Mutations in an antibody Fv modelled against the S4 domain-containing protein YaaA

The target was the S4 domain-containing protein YaaA from Fusobacterium.

Target sequence: MKEIEKIKISTDFIKLDQFLKWVAVCDSGSEAKDIIISNKVKVNDEIEIRRGRKLYPEYKIEVFNRIFIIE

Starting Fv, numbered sequentially along each chain: VH: QVQLVESGGGVVKPGGSLRVSCVVSGFTFSDYRMHWVRQAPGKGLEWVSSIRYDGSSTNYAESVKGRFTISRDNAKNSLYLQMNSLRAEDTAVYYCARGLGEYNPVGQFDPWGQGTLVTVSS VL: QAVVTQPPSVSGAPGQRVIISCTGSGSDDDDDFKVHWYQQLPGTAPKLLIYGNNKRPSGVPDRFSGSKSGTSASLAITGLQAEDEADYYCQSDVTPYSAVFGGGTKLTVL

Computed backbone of the complex, before any changes:
């Protein structure tokens, strides 16, 4: 069962690699990059391979059966 | 099967008000962003407004900002557009449309309703 | 404010290939910018034809295809059939909360 996690950010956006560290999907930028370039991450239902993708409020991120919505 | 059914269109004088509605079925309405898109007779499509799945955020085209209000009632599977201070250029078929993905804020529109005609005429 | 431009009309004979262009004028040059296409048959509501630049929903024939390079996107229709006579709209994801449609292209099958 997938659970939706709502994540608040204090800035206008957060980059995808920073986000994966922030929500503890991975422990390092290098690990985040590997996950991203391996087609493991969807942003707004599209596979995203750019570690620097900007994520804005209301965006949906899916990785490893976890779903995040940015508040 | 997914259905979007608009209603409430009609003829109204300039400066008047009208509310159009969209009743949905066949999907979990409260998971989807919803949109209004209009089409003036013989013209192209114009995005009008959208509302987040929980109603917490709304967006409007500049041409309608301050005059139109989008709302939803998730318990009634209903989407609304309150149109005030209507002008002749607001004459159009008004479509409701579903955002494609659950909780996805970025729009591609599938499916669309059949539309309801609003005519603003003296 | 982003603007999306389409030719007002294109035409082709049955069996031919036609291409409908969709050109953005936004300030953003990166790949965040997705394009979607809709077919509107006479007297009907629009129907999603292509999404995410190049993906076909279930039920859309593979003779419809989409592509995007930079701010320019194209819808290609091969094996043109009489029932393809319709208006075609591109739509851009220029902002995360709203949408912009092109002016539409009328396809006439000769």
């Amino acid at each position: 069962m997938k659970e939706i996690e709502k994540i608040k950010i204090s800035t206008d956006f957060i980059k995808l690699d920073q986000f994966l560290k922030w929500v503890a999907v991975c422990d390092s930028g290098s690990e985040a990059k590997d996950i991203i370039i391996s087609n493991k991450v969807k942003v707004n239902d599209e596979i995203e391979i750019r570690r620097g993708r900007k994520l804005y409020p209301e965006y949906k991120i899916e990785v490893f059966n976890r779903i995040f919505i940015i508040e | 099967q997914v259905q979007l059914v608009e209603s409430g269109g009609g003829v109204v004088k300039p400066g008047g008000s009208l509310r159009v509605s969209c009743v949905v079925s066949g999907f979990t309405f409260s998971d989807y962003r919803m949109h209004w898109v209009r089409q003036a007779p013989g013209k192209g499509l114009e995005w009008v407004s959208s509302i987040r799945y929980d109603g917490s955020s709304t967006n409007y085209a500049e041409s309608v900002k301050g005059r139109f209000t989008i709302s939803r009632d998730n318990a009634k599977n209903s989407l609304y557009l309150q149109m005030n201070s209507l002008r002749a250029e607001d004459t159009a078929v008004y479509y409701c449309a579903r955002g494609l993905g659950e909780y996805n804020p970025v729009g591609q529109f599938d499916p669309w309703g059949q539309g309801t005609l609003v005519t603003v005429s003296s | 404010q982003a603007v999306v431009t389409q030719p007002p009309s294109v035409s082709g004979a049955p069996g031919q290939r036609v291409i409908i262009s969709c050109t953005g004028s936004g300030s953003d040059d990166d790949d965040d910018f997705k394009v979607h296409w809709y077919q509107q048959l006479p007297g009907t509501a629009p129907k999603l034809l292509i999404y995410g630049n190049n993906k076909r929903p279930s039920g859309v024939p593979d003779r419809f295809s989409g592509s995007k390079s930079g701010t320019s996107a194209s819808l290609a229709i091969t094996g043109l059939q009489a029932e393809d006579e319709a208006d075609y709209y591109c739509q851009s994801d220029v902002t995360p909360y709203s949408a912009v449609f092109g002016g539409g292209t009328k396809l006439t099958v000769l």

All structures and statements about binding below came from computation, not from experiment.

The first variant, VH R33Y + VH Q108P + VL F33Y, was predicted to strengthen binding greatly. In CDR-H1, VH Arg33 had formed a salt bridge with target Glu58; the tyrosine hydrogen-bonded to it instead, and VH Arg52 also lost its salt bridge to that glutamate. The other two positions had no steady target contact before or after. A neutral donor may suit Glu58 better than a second arginine, although no mutation could be credited alone. This variant became the working design.

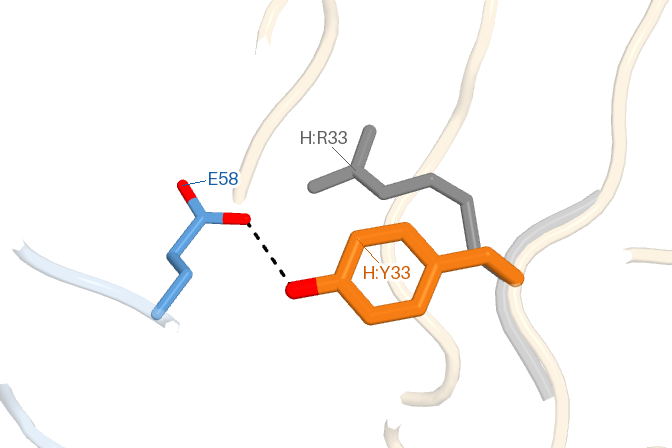
VH R33Y beside target Glu58, with the old side chain in gray, the new one in orange and target residues in blue. These views use one predicted model apiece and draw its polar contacts as dashes; the text follows the consensus of the predictions, so the two can differ.

With VH E102D + VH N104T + VL Y97R, predicted affinity decreased sharply, and the Fv could not be placed reliably. In the working design, VH Glu102 made a backbone hydrogen bond with target Lys60, VH Asn104 hydrogen-bonded to target Asp45 and the Asn44 backbone, and VL Tyr97 to the backbone of target Pro57. Threonine and arginine may have been unable to reproduce that geometry.

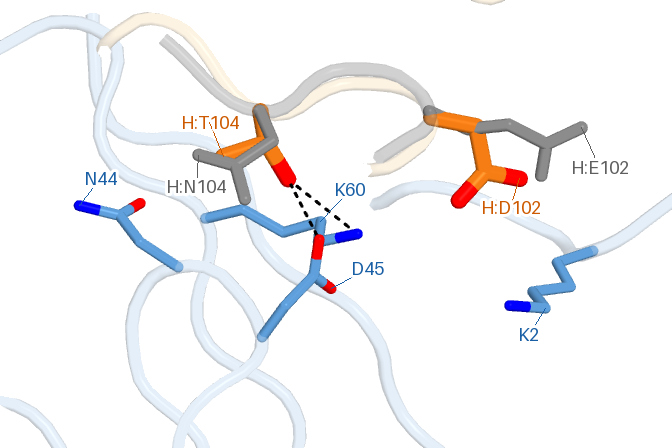
VH N104T and VH E102D with target Lys2, Asn44, Asp45 and Lys60.

VH Y33F + VL G52T came out far behind in the prediction, leaving the binding mode uncertain. Phenylalanine lacks the hydroxyl that VH Tyr33 offered target Glu58, while threonine added bulk where VL Gly52 had grazed target Glu46. Either could have been responsible.

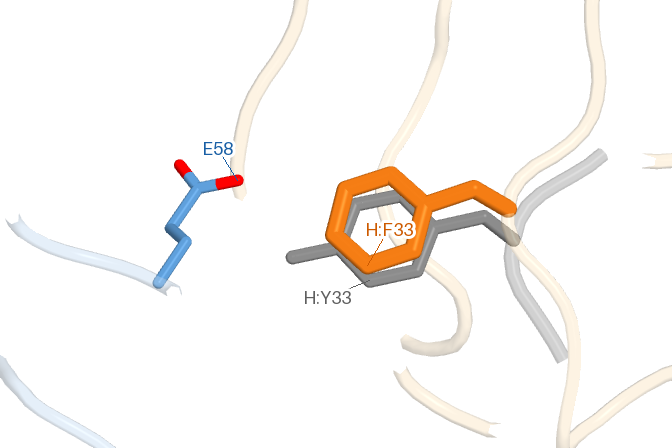
VH Y33F beside target Glu58.

Computed binding went down steeply for VH S57D + VH E102D + VL D32T, which yielded no dependable complex. VH Ser57 had hydrogen-bonded to target Glu58, which an aspartate would probably repel. The variant also shortened VH Glu102 and removed the charge that paired VL Asp32 with target Arg50 and Arg53.

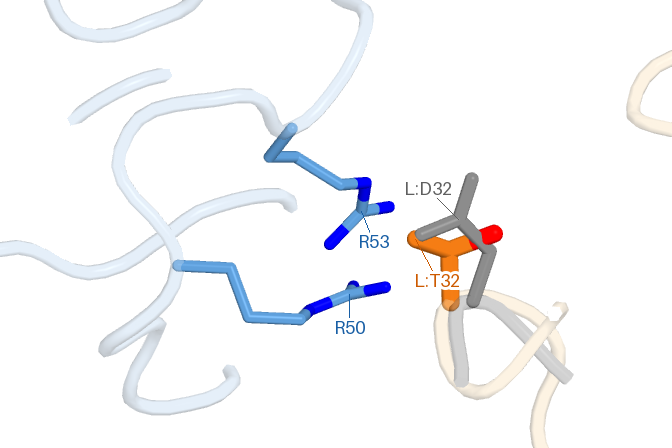
VL D32T with target Arg50 and Arg53, the variant overlaid on the earlier design's pose.

VH Y33G + VH P105A + VH V106E was predicted to weaken binding severely, and its placement was unresolved. Glycine removed the side chain that bonded to target Glu58. In CDR-H3, VH Pro105 had rested against target Asn44, Glu58 and Tyr59, and VH Val106 against Asn44. Losing the proline's rigidity and putting an acid near an already acidic surface plausibly added to the damage.

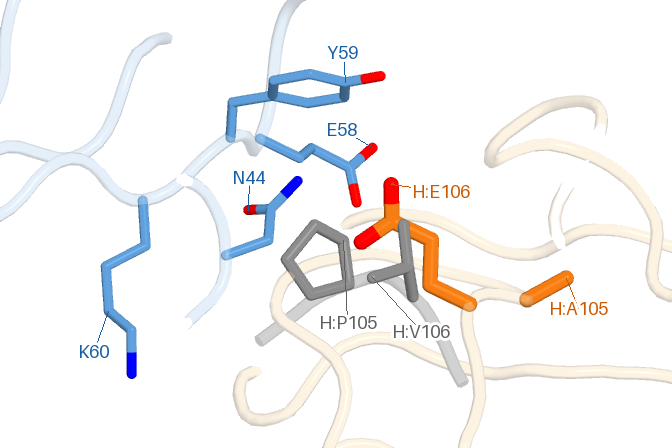
VH P105A and VH V106E with target Asn44, Glu58, Tyr59 and Lys60, the variant overlaid on the earlier design's pose.

For VH G101P + VH Y103M, predicted affinity fell far, with no trustworthy model of the complex. VH Gly101 had lightly touched target Asp45, and VH Tyr103 had lain against target Ile4. Proline may have distorted CDR-H3, and flexible methionine may have covered Ile4 less well than a flat ring.

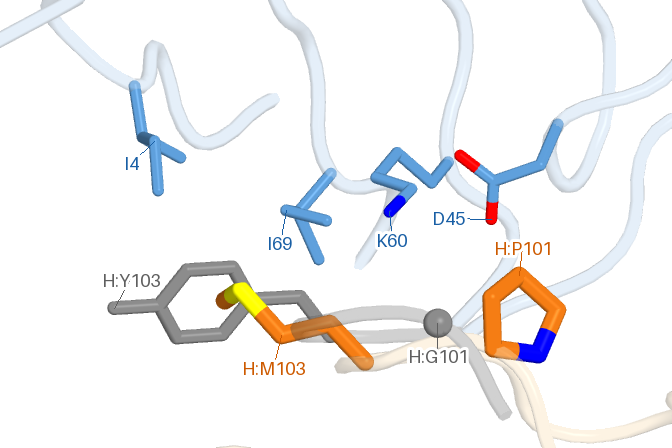
VH Y103M and VH G101P with target Ile4, Asp45, Lys60 and Ile69.

VL D31Y + VL V94A left computed binding essentially unchanged. In CDR-L1, VL Asp31 had only brushed target Arg50, whereas the tyrosine leaned against it and formed a backbone hydrogen bond. VL position 94 made no steady contact in either form. The added contacts brought no net gain, and neither mutation was retained.

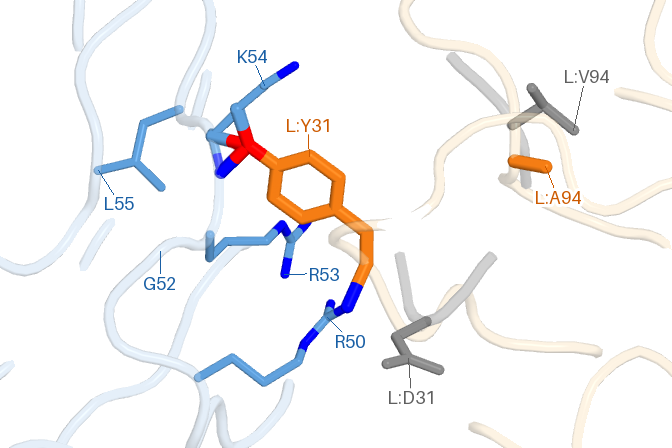
VL D31Y and VL V94A with target Arg50, Gly52, Arg53, Lys54 and Leu55.

VH G101A + VL Y51W + VL P96R fell well behind in the prediction and could not be positioned with confidence. In CDR-L3, VL Pro96 had sat against target Tyr59, a compact contact that a long, charged arginine might disrupt. The other mutations enlarged VH Gly101, near target Asp45, and a framework residue with no steady target contact.

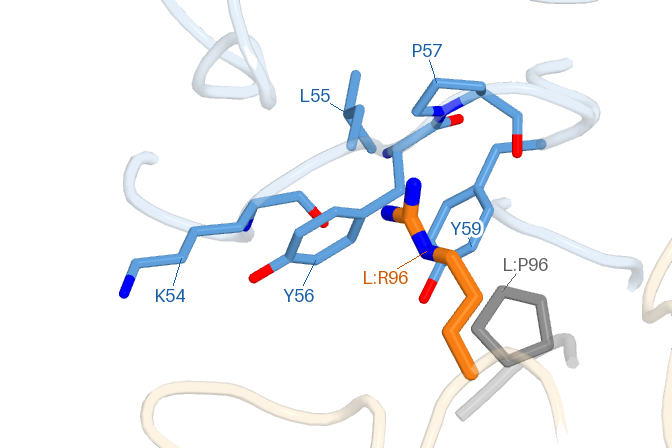
VL P96R with target Lys54, Leu55, Tyr56, Pro57 and Tyr59, the variant overlaid on the earlier design's pose.

After VH S57V + VH E102R + VL D32S, computed binding dropped heavily and the Fv shifted on the target. VH Val57 touched target Glu58 without the serine's hydrogen bond, and VH Tyr33 lost its bond there too. VH Arg102 made a backbone hydrogen bond with target Asp45 in place of the one with Lys60, while VH Tyr103 left target Ile4 for Asn44 and Asp45. VL Ser32 kept only a faint contact with target Arg50. The new contacts apparently could not replace the old ones.

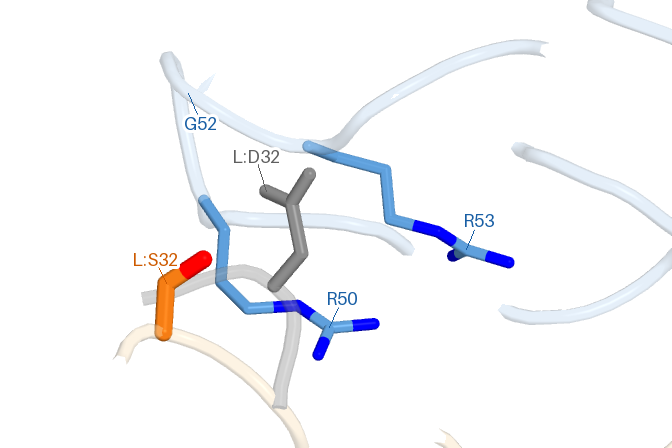
VL D32S with target Arg50, Gly52 and Arg53, the old binder overlaid on the new pose.

VH Y103I + VL D32E brought a large decrease in predicted affinity and no reliable binding mode. Glutamate preserved the charge facing target Arg50 and Arg53, though with longer reach, and isoleucine replaced the ring against target Ile4. Together with the methionine variant, this hinted that hydrophobicity alone was insufficient at VH position 103.

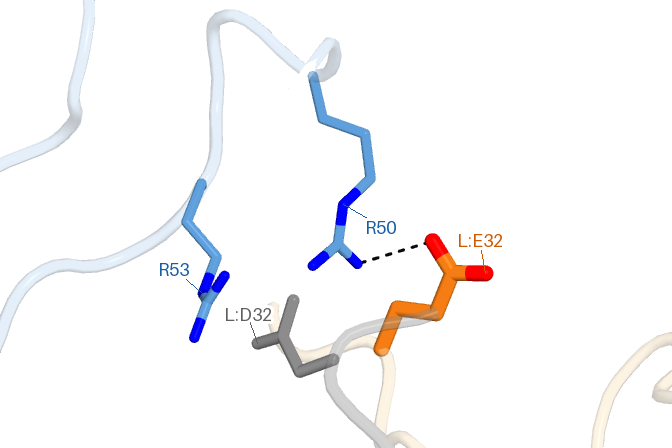
VL D32E with target Arg50 and Arg53.

VL D32R + VL Y97L was predicted to weaken binding. VL Arg32 gave up the salt bridges and lay against target Arg50, bringing like charges together. VL Leu97 could not supply the tyrosine's hydrogen bond to the backbone of target Pro57 and only skimmed Glu58. A new salt bridge between VH Glu102 and target Lys2 evidently did not compensate.

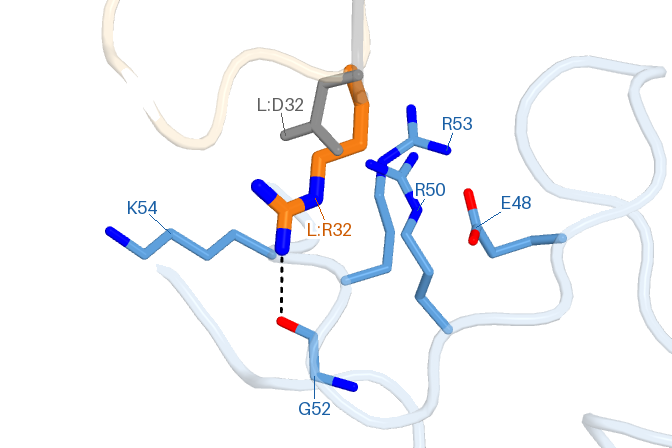
VL D32R with target Glu48, Arg50, Gly52, Arg53 and Lys54.

Computed binding went far down with VH Y33Q + VH S57G + VH N104D, and the complex was poorly defined. The first two mutations removed the hydroxyls bonded to target Glu58. The third exchanged an amide that donated hydrogen bonds around target Asn44 and Asp45 for a carboxylate, which Asp45 would be expected to repel.

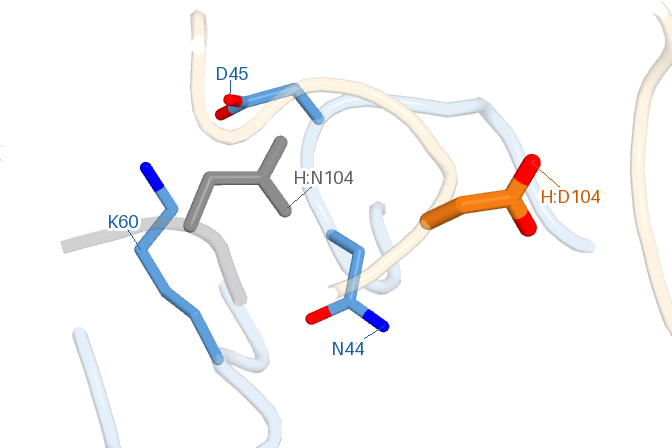
VH N104D with target Asn44, Asp45 and Lys60, the variant overlaid on the earlier design's pose.

VH D31S + VL G52A came out level in the prediction. VH position 31 had no steady target contact with either side chain, and VL Ala52 grazed target Glu46 just as glycine had. Both peripheral changes seemed tolerated, but neither was kept.

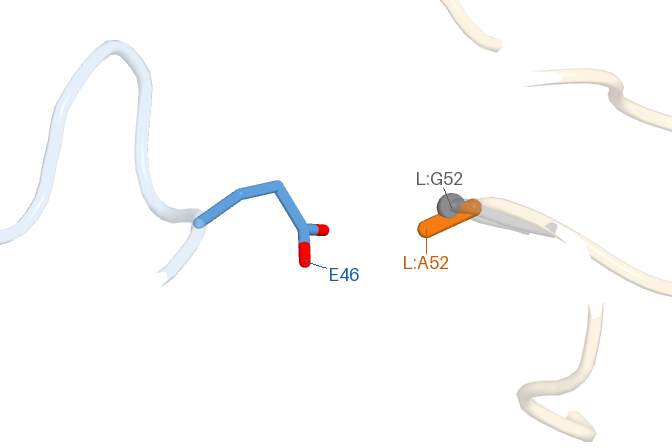
VL G52A beside target Glu46.

Predicted affinity also held steady for VL D31Y + VL G52A. VL Tyr31 lightly touched target Arg50 and Arg53, VL Ala52 stayed near target Glu46, and VL Pro96 gained contact with target Tyr56. VL Asp32 lost its salt bridges to both arginines, suggesting that they were dispensable in this setting. The working design stayed the same.

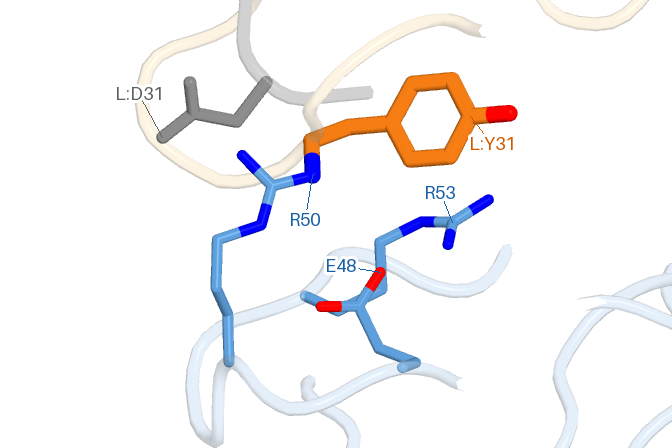
VL D31Y with target Glu48, Arg50 and Arg53.

VL D31Y + VL A99W came out ahead in the prediction. VL Tyr31 brushed target Arg53 and Tyr59 as well as Arg50, and VL Asp30 came to rest against target Lys54. VL Asp32 lost its salt bridge with target Arg50 and its packing against Arg53, but also its unfavorable proximity to Glu48. Because the earlier variants with VL D31Y had been neutral, the tryptophan in CDR-L3 may have mattered, although it made no steady target contact and was never tried alone. Both mutations entered the working design.

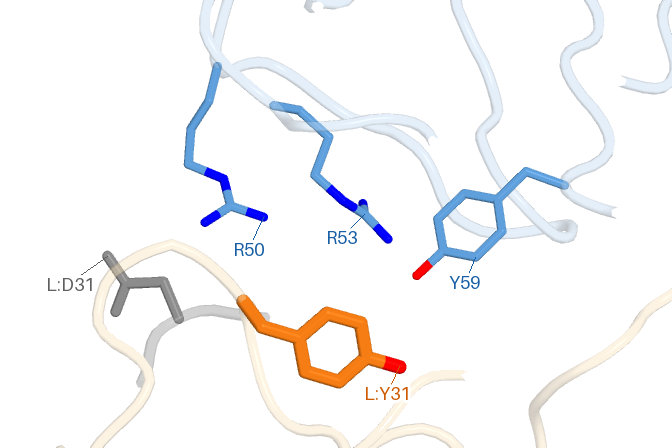
VL D31Y with target Arg50, Arg53 and Tyr59, the old binder overlaid on the new pose.

VH Y53I + VL G52A was predicted to weaken binding greatly, leaving no credible placement. The alanine near target Glu46 had been tolerated in the previous working design, so suspicion fell on the loss of VH Tyr53 in CDR-H2. Its slight contact with target Ile69 did not explain so large an effect.

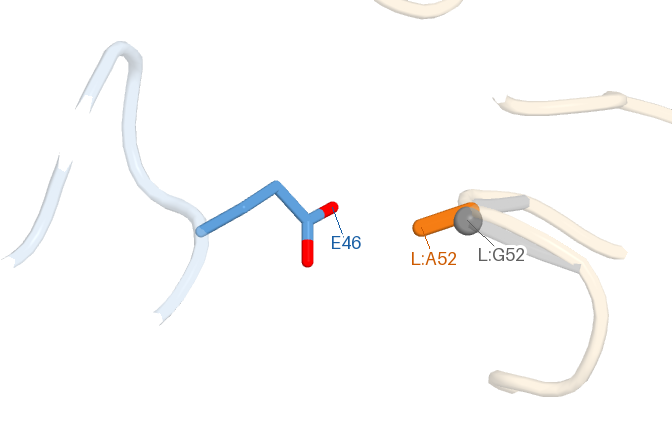
VL G52A beside target Glu46, the variant overlaid on the earlier design's pose.

With VH D31S + VL S98L, computed binding hardly moved. Neither position touched the target steadily before or after. VL Asp28 and Asp29 gained backbone hydrogen bonds with target Arg50, as did VL Asp30 with target Lys54, while VL Pro96 lost its contact with target Tyr59. These changes may have offset one another, and the variant was not adopted.

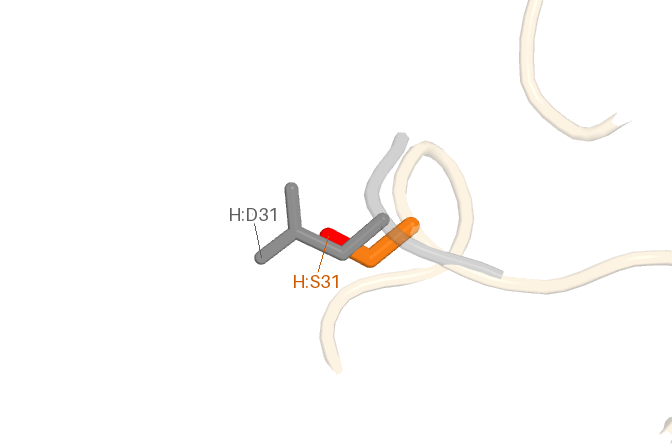
VH D31S, with no target residue close enough to be drawn.

The best design overall therefore carried VH R33Y + VH Q108P + VL D31Y + VL F33Y + VL A99W. It was predicted to bind far more strongly than the starting Fv, with a confidently modelled interface.

Final Fv: VH: QVQLVESGGGVVKPGGSLRVSCVVSGFTFSDYYMHWVRQAPGKGLEWVSSIRYDGSSTNYAESVKGRFTISRDNAKNSLYLQMNSLRAEDTAVYYCARGLGEYNPVGPFDPWGQGTLVTVSS VL: QAVVTQPPSVSGAPGQRVIISCTGSGSDDDYDYKVHWYQQLPGTAPKLLIYGNNKRPSGVPDRFSGSKSGTSASLAITGLQAEDEADYYCQSDVTPYSWVFGGGTKLTVL

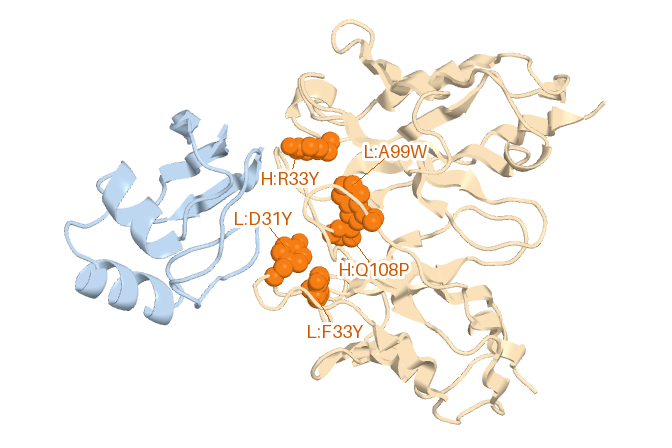
The final complex, with the target in pale blue, the binder in pale orange and side chains that differ from the start as orange spheres.

Taken together, the predictions favored hydroxyl donors for target Glu58, supplied by VH Tyr33 and Ser57, with VH Arg52 alongside. In CDR-H3 they favored the aromatic VH Tyr103 over target Ile4 and Ile69, the neutral amide of VH Asn104 at target Asn44 and Asp45, and compact, nonpolar VH Pro105 and Val106 against Asn44, with the proline also meeting Glu58 and Tyr59. VH Glu102 kept a backbone hydrogen bond with target Lys60. On the light chain, the favored arrangement set VL Pro96 against target Tyr59, the VL Tyr97 hydroxyl at the backbone of target Pro57, and opposite charges together, VL Asp30 with target Lys54 and VL Lys55 with target Glu46.

The predictions disfavored variants that removed these hydrogen-bond donors, placed acids beside target Glu58 or Asp45, set an arginine against target Arg50, altered VH positions 101 to 106, or replaced VH Tyr53. Since every variant combined mutations, these preferences remained inferences about the individual positions.